The target is a PadR family transcriptional regulator from Arthrobacter.

Target sequence: MAHPSEEEEWIRARIASWVETYKKSMLTPVILRVVAEHQPVTVAGIAAGVASGTGWKITERSLYRTLKRLQDAGLLHGEEVEVPRTGARRKDISLTGAGEQFLAGIRANLVE

Starting nanobody, numbered sequentially like the target: EVQLVESGGGLVQAGGSLRLSCVASGITISNKWMAWYRQPPGNERDWVATIDGSSLYYADSVKGRFTVSRDNAKNTLYLQMNSLEPEDTATYYCWDLKDDIWGQGTLVTVSS

Co-folded model of the target and the binder:
Amino acid sequence: MAHPSEEEEWIRARIASWVETYKKSMLTPVILRVVAEHQPVTVAGIAAGVASGTGWKITERSLYRTLKRLQDAGLLHGEEVEVPRTGARRKDISLTGAGEQFLAGIRANLVE
Amino acid sequence: EVQLVESGGGLVQAGGSLRLSCVASGITISNKWMAWYRQPPGNERDWVATIDGSSLYYADSVKGRFTVSRDNAKNTLYLQMNSLEPEDTATYYCWDLKDDIWGQGTLVTVSS
Repeated sequence: MAHPSEEEEWIRARIASWVETYKKSMLTPVILRVVAEHQPVTVAGIAAGVASGTGWKITERSLYRTLKRLQDAGLLHGEEVEVPRTGARRKDISLTGAGEQFLAGIRANLVE
Repeated sequence: EVQLVESGGGLVQAGGSLRLSCVASGITISNKWMAWYRQPPGNERDWVATIDGSSLYYADSVKGRFTVSRDNAKNTLYLQMNSLEPEDTATYYCWDLKDDIWGQGTLVTVSS
């Protein structure tokens, strides 16, 4: 089993690397879809939506960094609101017009 | 006023089953985007399962063992937990993602 096992480990490593690249590139359209479906939505809600739709675990730090990038690019809009029940502050995320166009463009070019 | 109240937790041996309930008041949960999360002792909250309308999603660690369901007449969300393992020990919370409302949690302890 040494040779087949070593070949299987090499292939598994190549697959894992490819999948990681795929997850990184697809994270944006996944996030935009969750926002489109549930906006206005909190960061915690987006994390839950990504988990539900993909099974991917994303750290809150990584998600926050990505959301900030998308907001800076003009694809998302964040608004701080007061929760009527508790008076606490939360940040609600929604798509901009550019964000809607961007998501539609990516979807039009997806394969498989 | 608006509340989610979890119940059904307790001490159970490995291999056992429990059914958690989350009773909502002040809001109607039919078709709502709801989730179960759990917080193991000394750890952060982890996603367990999501119900979004009629769509059901599960974390890999609980697939095939846990089932989420909703009884609209009783305004109650359920989590059926089978084949429990010590690693399932946690405080379990239900969450209304859209309104950002959490329950108080119910403790599940799985002994080996």

All structures and changes in binding described here are computed predictions, not experimental observations.

The first round makes L97Y/D99K in the binder's CDR3, and the variant ranks far lower than the starting design. L97 rests against target A48, while D99 grazes target R90. With no reliable pose for the variant, the cause is uncertain: tyrosine may crowd the helix, and lysine would put a positive charge near an arginine.

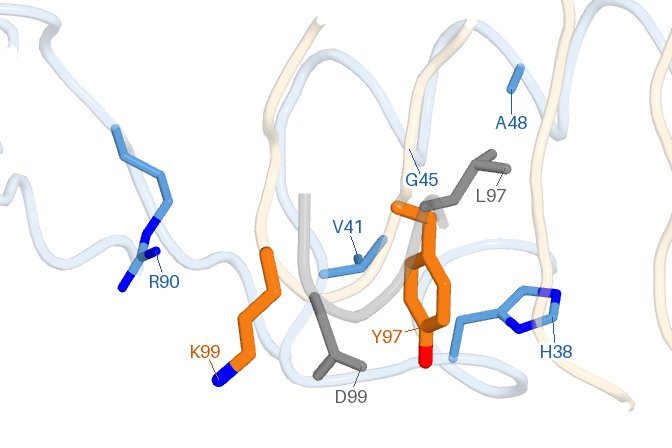
L97Y/D99K near target A48 and R90, with old side chains gray, new ones orange and target residues blue. Each close-up shows one of several predicted models, with close polar atoms joined by dashes; the text counts only contacts that most of the models share.

Y57A/W95D also ranks far lower, and no dependable complex emerges. In the starting design, Y57 of CDR2 lies against target S52, and W95 of CDR3 covers target A44 and A48. Alanine offers little packing surface, and aspartate is probably a poor partner for two methyl groups.

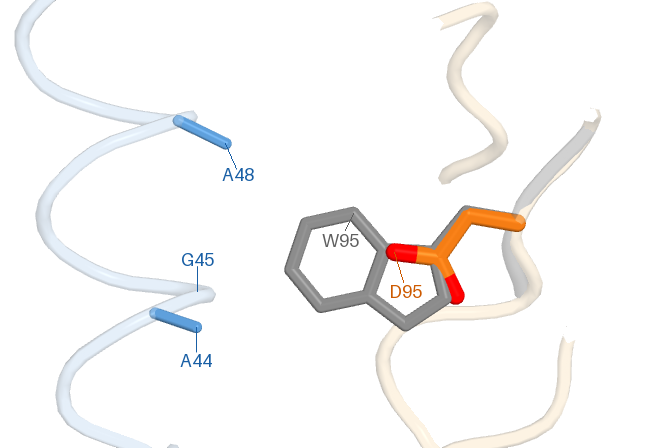
W95D, overlaid on the earlier pose, beside target A44, G45 and A48.

With D52L/D100E, the design drops far down the ranking. Binder D52, in CDR2, hydrogen-bonds to target H38 but sits near the like charge of target E37; D100 has no steady contact. The variant cannot be placed with confidence. Leucine removes both the charge and the bonding group, so the bond may matter more than the repulsion.

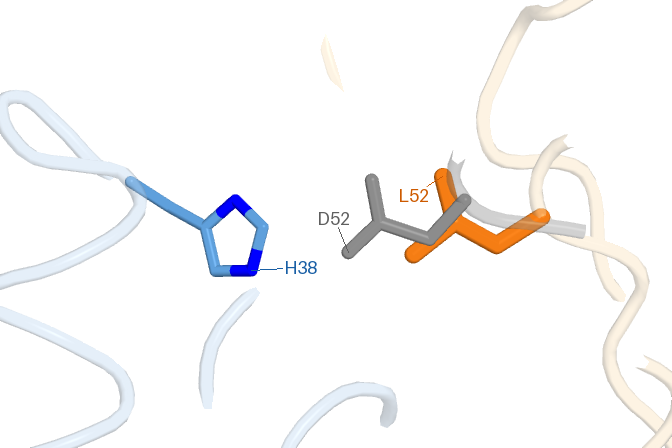
D52L beside target H38.

The next round tries D52Q/Y57T, which ranks far below the starting design and has no trustworthy pose. Glutamine can hydrogen-bond, but it is longer than aspartate and may not fit against target H38. Threonine, meanwhile, may be too short to reach target S52 as tyrosine does.

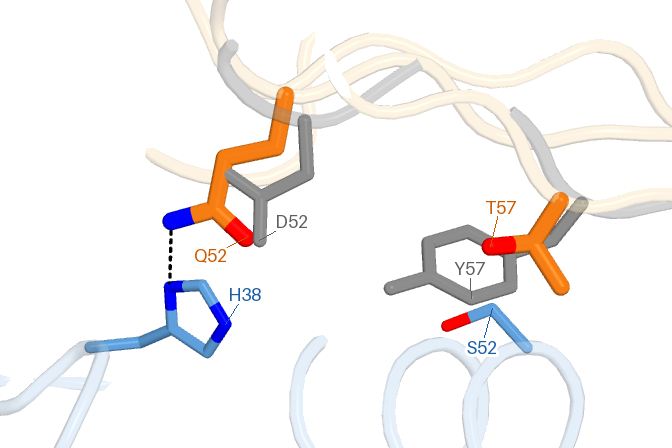
D52Q/Y57T with target H38 and S52.

D52Y/W95M likewise ranks far lower, again without a settled pose. A bulky ring replaces the small hydrogen-bond partner of target H38, and a flexible chain replaces the flat ring over target A44 and A48. Either substitution could be responsible.

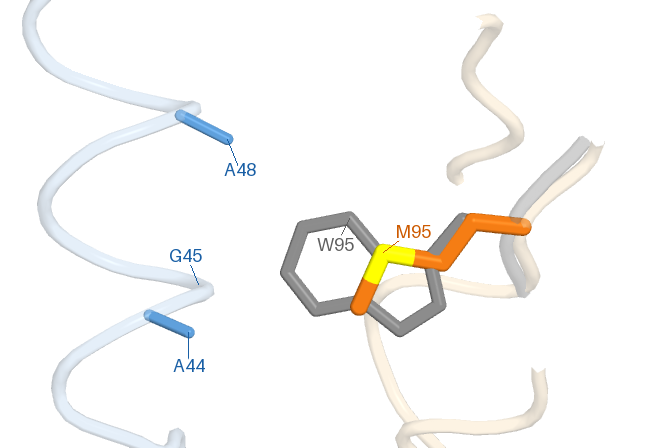
W95M, overlaid on the earlier pose, near target A44, G45 and A48.

Combining W33Y/D52Y/Y57F/K98L yields a far lower rank and no convincing complex. In the starting design, W33 of CDR1 packs against target H38, V41 and G45, and K98 of CDR3 hydrogen-bonds to the backbone of target H38, Q39 and P40. Leucine's side chain cannot donate such bonds, and tyrosine covers less surface than tryptophan. The contacts with target H38 and S52 made by D52 and Y57 are also at stake.

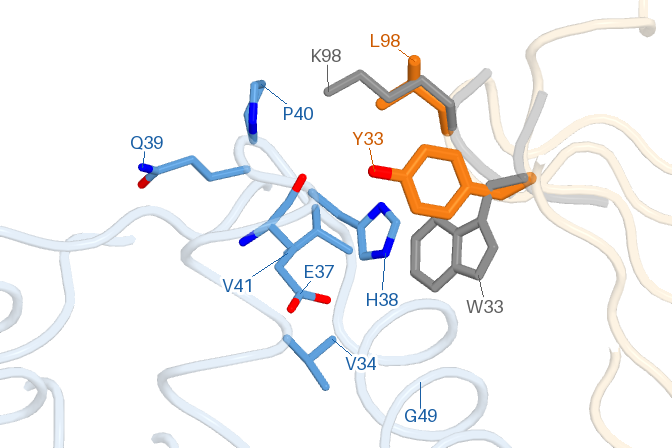
W33Y/K98L, overlaid on the earlier pose, with target V34, H38, Q39, P40 and V41.

L97I/I101Q, both in CDR3, ranks higher and becomes the current lead. Isoleucine keeps leucine's contact with target A48, and Q101 brushes target R85, whereas I101 had no steady partner. A differently branched side chain may fit the helix better, or a polar one may suit the arginine's surroundings; this round cannot separate the two.

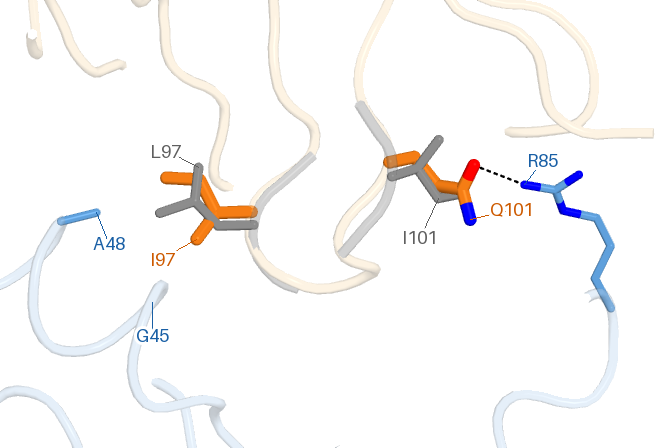
L97I/I101Q with target G45, A48 and R85.

Applied to the current lead, W33T/I97D/K98T/Q101D ranks far lower, with no reliable pose. It removes the large ring from target H38, V41 and G45, puts a charge where isoleucine meets target A48, and shortens the side chain that reaches the backbone of target H38 and P40. Any attraction between D101 and target R85 appears insufficient to compensate.

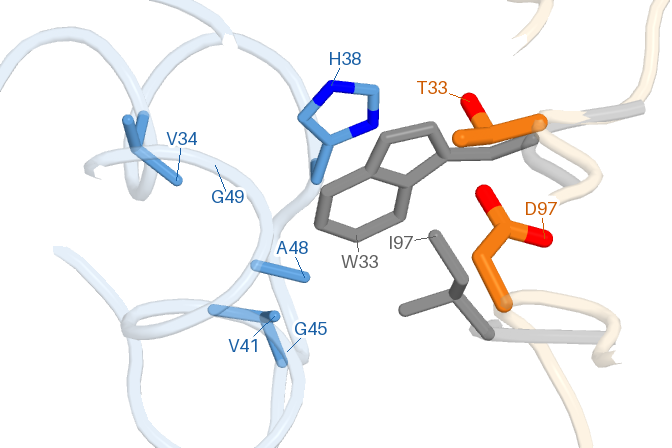
W33T/I97D, overlaid on the earlier pose, near target H38, V41, G45 and A48.

A far lower rank also follows W33K/W95G, whose position on the target is uncertain. Both tryptophans cover a largely nonpolar stretch that includes target V41, A44, G45 and A48. Lysine and glycine probably leave much of it uncovered.

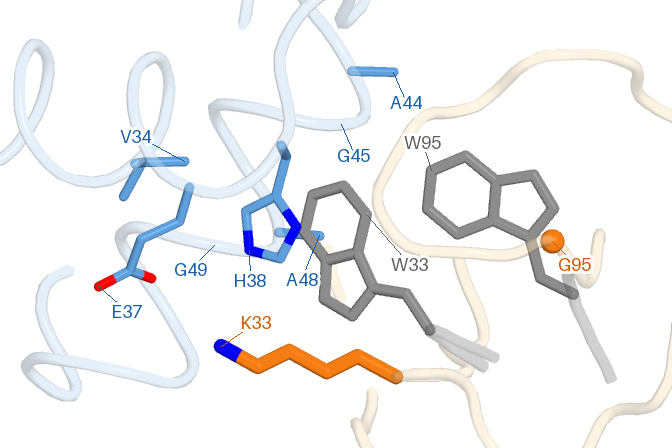
W33K/W95G with target H38, A44, G45 and A48.

W33F/Q101I ranks far beneath the current lead. Here the modelled contacts show what is lost: F33 still meets target H38 but no longer V41 or G45, and the restored I101 gives up the light contact with target R85. The smaller ring is a plausible cause, although the reversion may contribute.

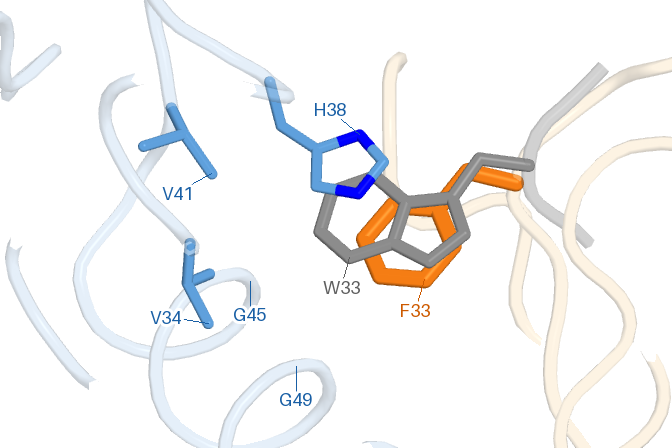
W33F beside target H38, V41 and G45.

The pair T50N/D99W ranks far lower and cannot be confidently positioned. T50, in CDR2, both hydrogen-bonds to and packs against target S52, a combination that asparagine may not reproduce. Tryptophan also replaces the negative charge near target R90 with considerable bulk.

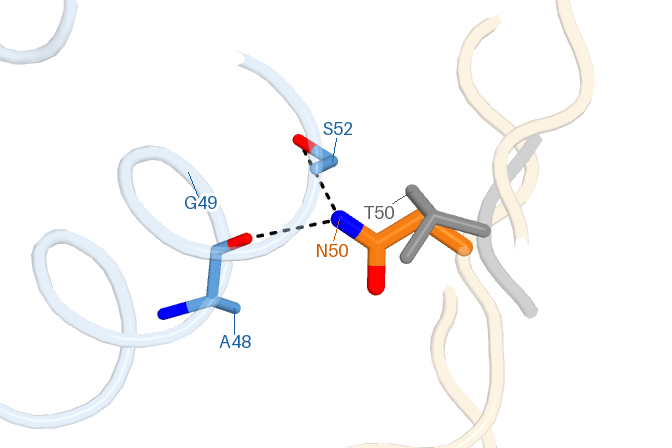
T50N near target A48, G49 and S52.

T28D/N31G/Y57Q/W95Y ranks higher and takes over as the current lead. Positions 28 and 31, in CDR1, make no steady target contact before or after. Q57 preserves the packing on target S52, while Y95 touches target A44 and A48 more lightly than tryptophan did. Elsewhere, I97 gains contact with target G45, and binder D52 is no longer close to target E37. The smaller ring may let the binder settle differently, but no single change can be credited.

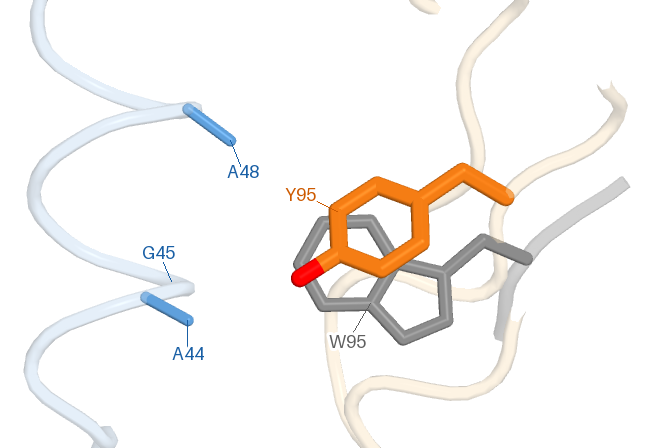
W95Y with target A44, G45 and A48.

For G26S/Y95F/D99N/D100Y the rank is far lower, and no pose is dependable. In the current lead, the backbone of G26 in CDR1 hydrogen-bonds to target R85, Y95 and D100 graze target A44, and D99 grazes target R90. Removing two negative charges, adding a ring at 100, losing the hydroxyl at 95 or restricting the glycine's backbone could each disturb this arrangement.

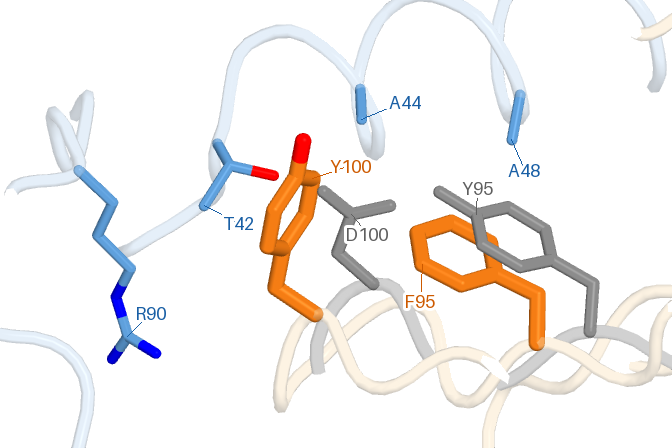
D100Y/Y95F near target T42, A44, A48 and R90.

G26A/W33Q/T50S/D100W ranks far below the current lead, also without a credible pose. Glutamine is unlikely to match W33, which now spans target H38, V41, G45 and G49. Serine keeps a hydroxyl for target S52 but loses threonine's methyl group, tryptophan may crowd target A44, and alanine may disrupt the backbone bond to target R85.

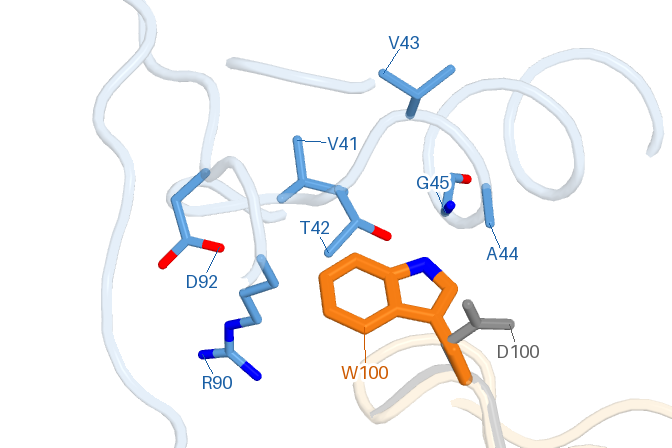
D100W, overlaid on the earlier pose, near target T42, V43, A44 and R90.

G26A/Q57N ranks lower, though by a smaller margin. N57 still packs against target S52, but A26 loses the backbone hydrogen bond to target R85. Glycine may permit a conformation that alanine disfavors, although the shorter side chain at 57 could also play a part.

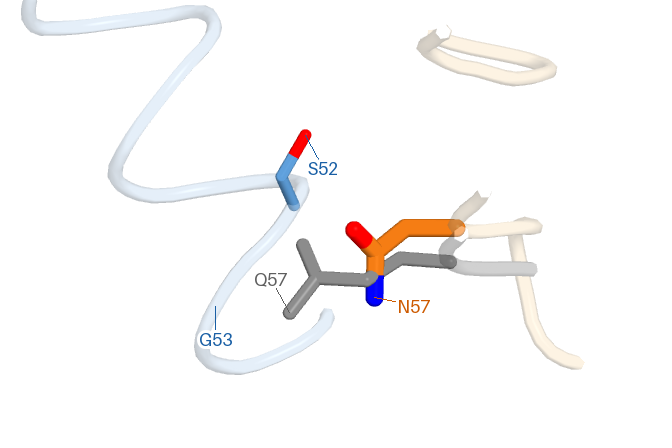
Q57N beside target S52 and G53.

S54D/S55K, in CDR2, ranks higher and becomes the current lead. Neither position contacts the target steadily before or after, but binder W33 gains packing against target V34. The effect may be indirect, through the shape of the loop; the contacts alone do not explain it.

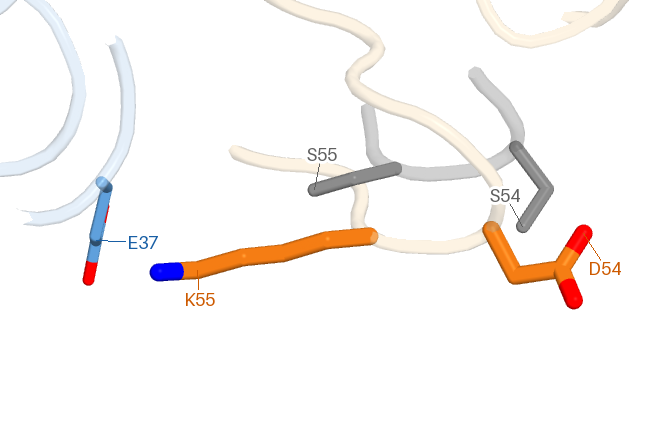
S54D/S55K with target E37.

This last design is the best overall and ranks far higher than the start, with moderate confidence in its predicted interface. It carries T28D/N31G/S54D/S55K/Y57Q/W95Y/L97I/I101Q.

Final sequence: EVQLVESGGGLVQAGGSLRLSCVASGIDISGKWMAWYRQPPGNERDWVATIDGDKLQYADSVKGRFTVSRDNAKNTLYLQMNSLEPEDTATYYCYDIKDDQWGQGTLVTVSS

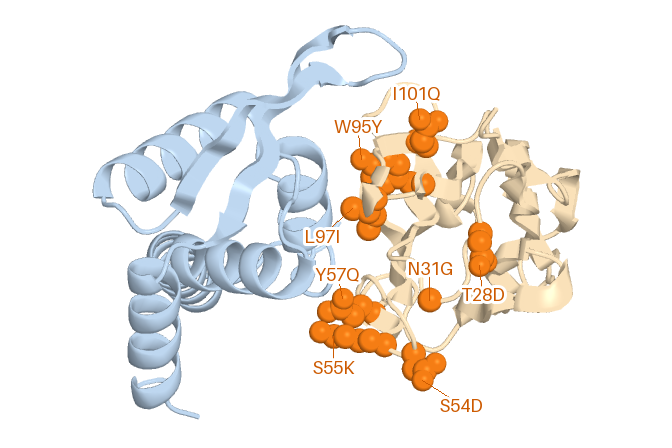
The final complex, with the target pale blue, the binder pale orange and side chains that differ from the start as orange spheres.

The predictions favor a binder that covers this target's small, nonpolar helix residues and makes polar contacts around them. Tryptophan at binder position 33 spans target V34, H38, V41, G45 and G49, and a compact aliphatic side chain at 97 packs against target G45 and A48. Binder K98 bonds to the backbone of target H38 and P40, and binder D52 bonds to target H38, despite again lying near target E37.

Target S52 is met by a small hydroxyl-bearing side chain, binder T50, along with binder Q57. The framework contributes too: binder W47 packs against target A51, S52, G53 and G55, and binder D46 forms a salt bridge with target K57. Tyrosine is accommodated at binder position 95, and the leads all retain G26, D99 and D100.

The predictions argue against shrinking W33, replacing D52, T50 or K98, placing charge against the alanine-rich helix, or adding large rings at 97, 99 or 100. Because every round combines changes, these cautions describe patterns rather than isolated effects.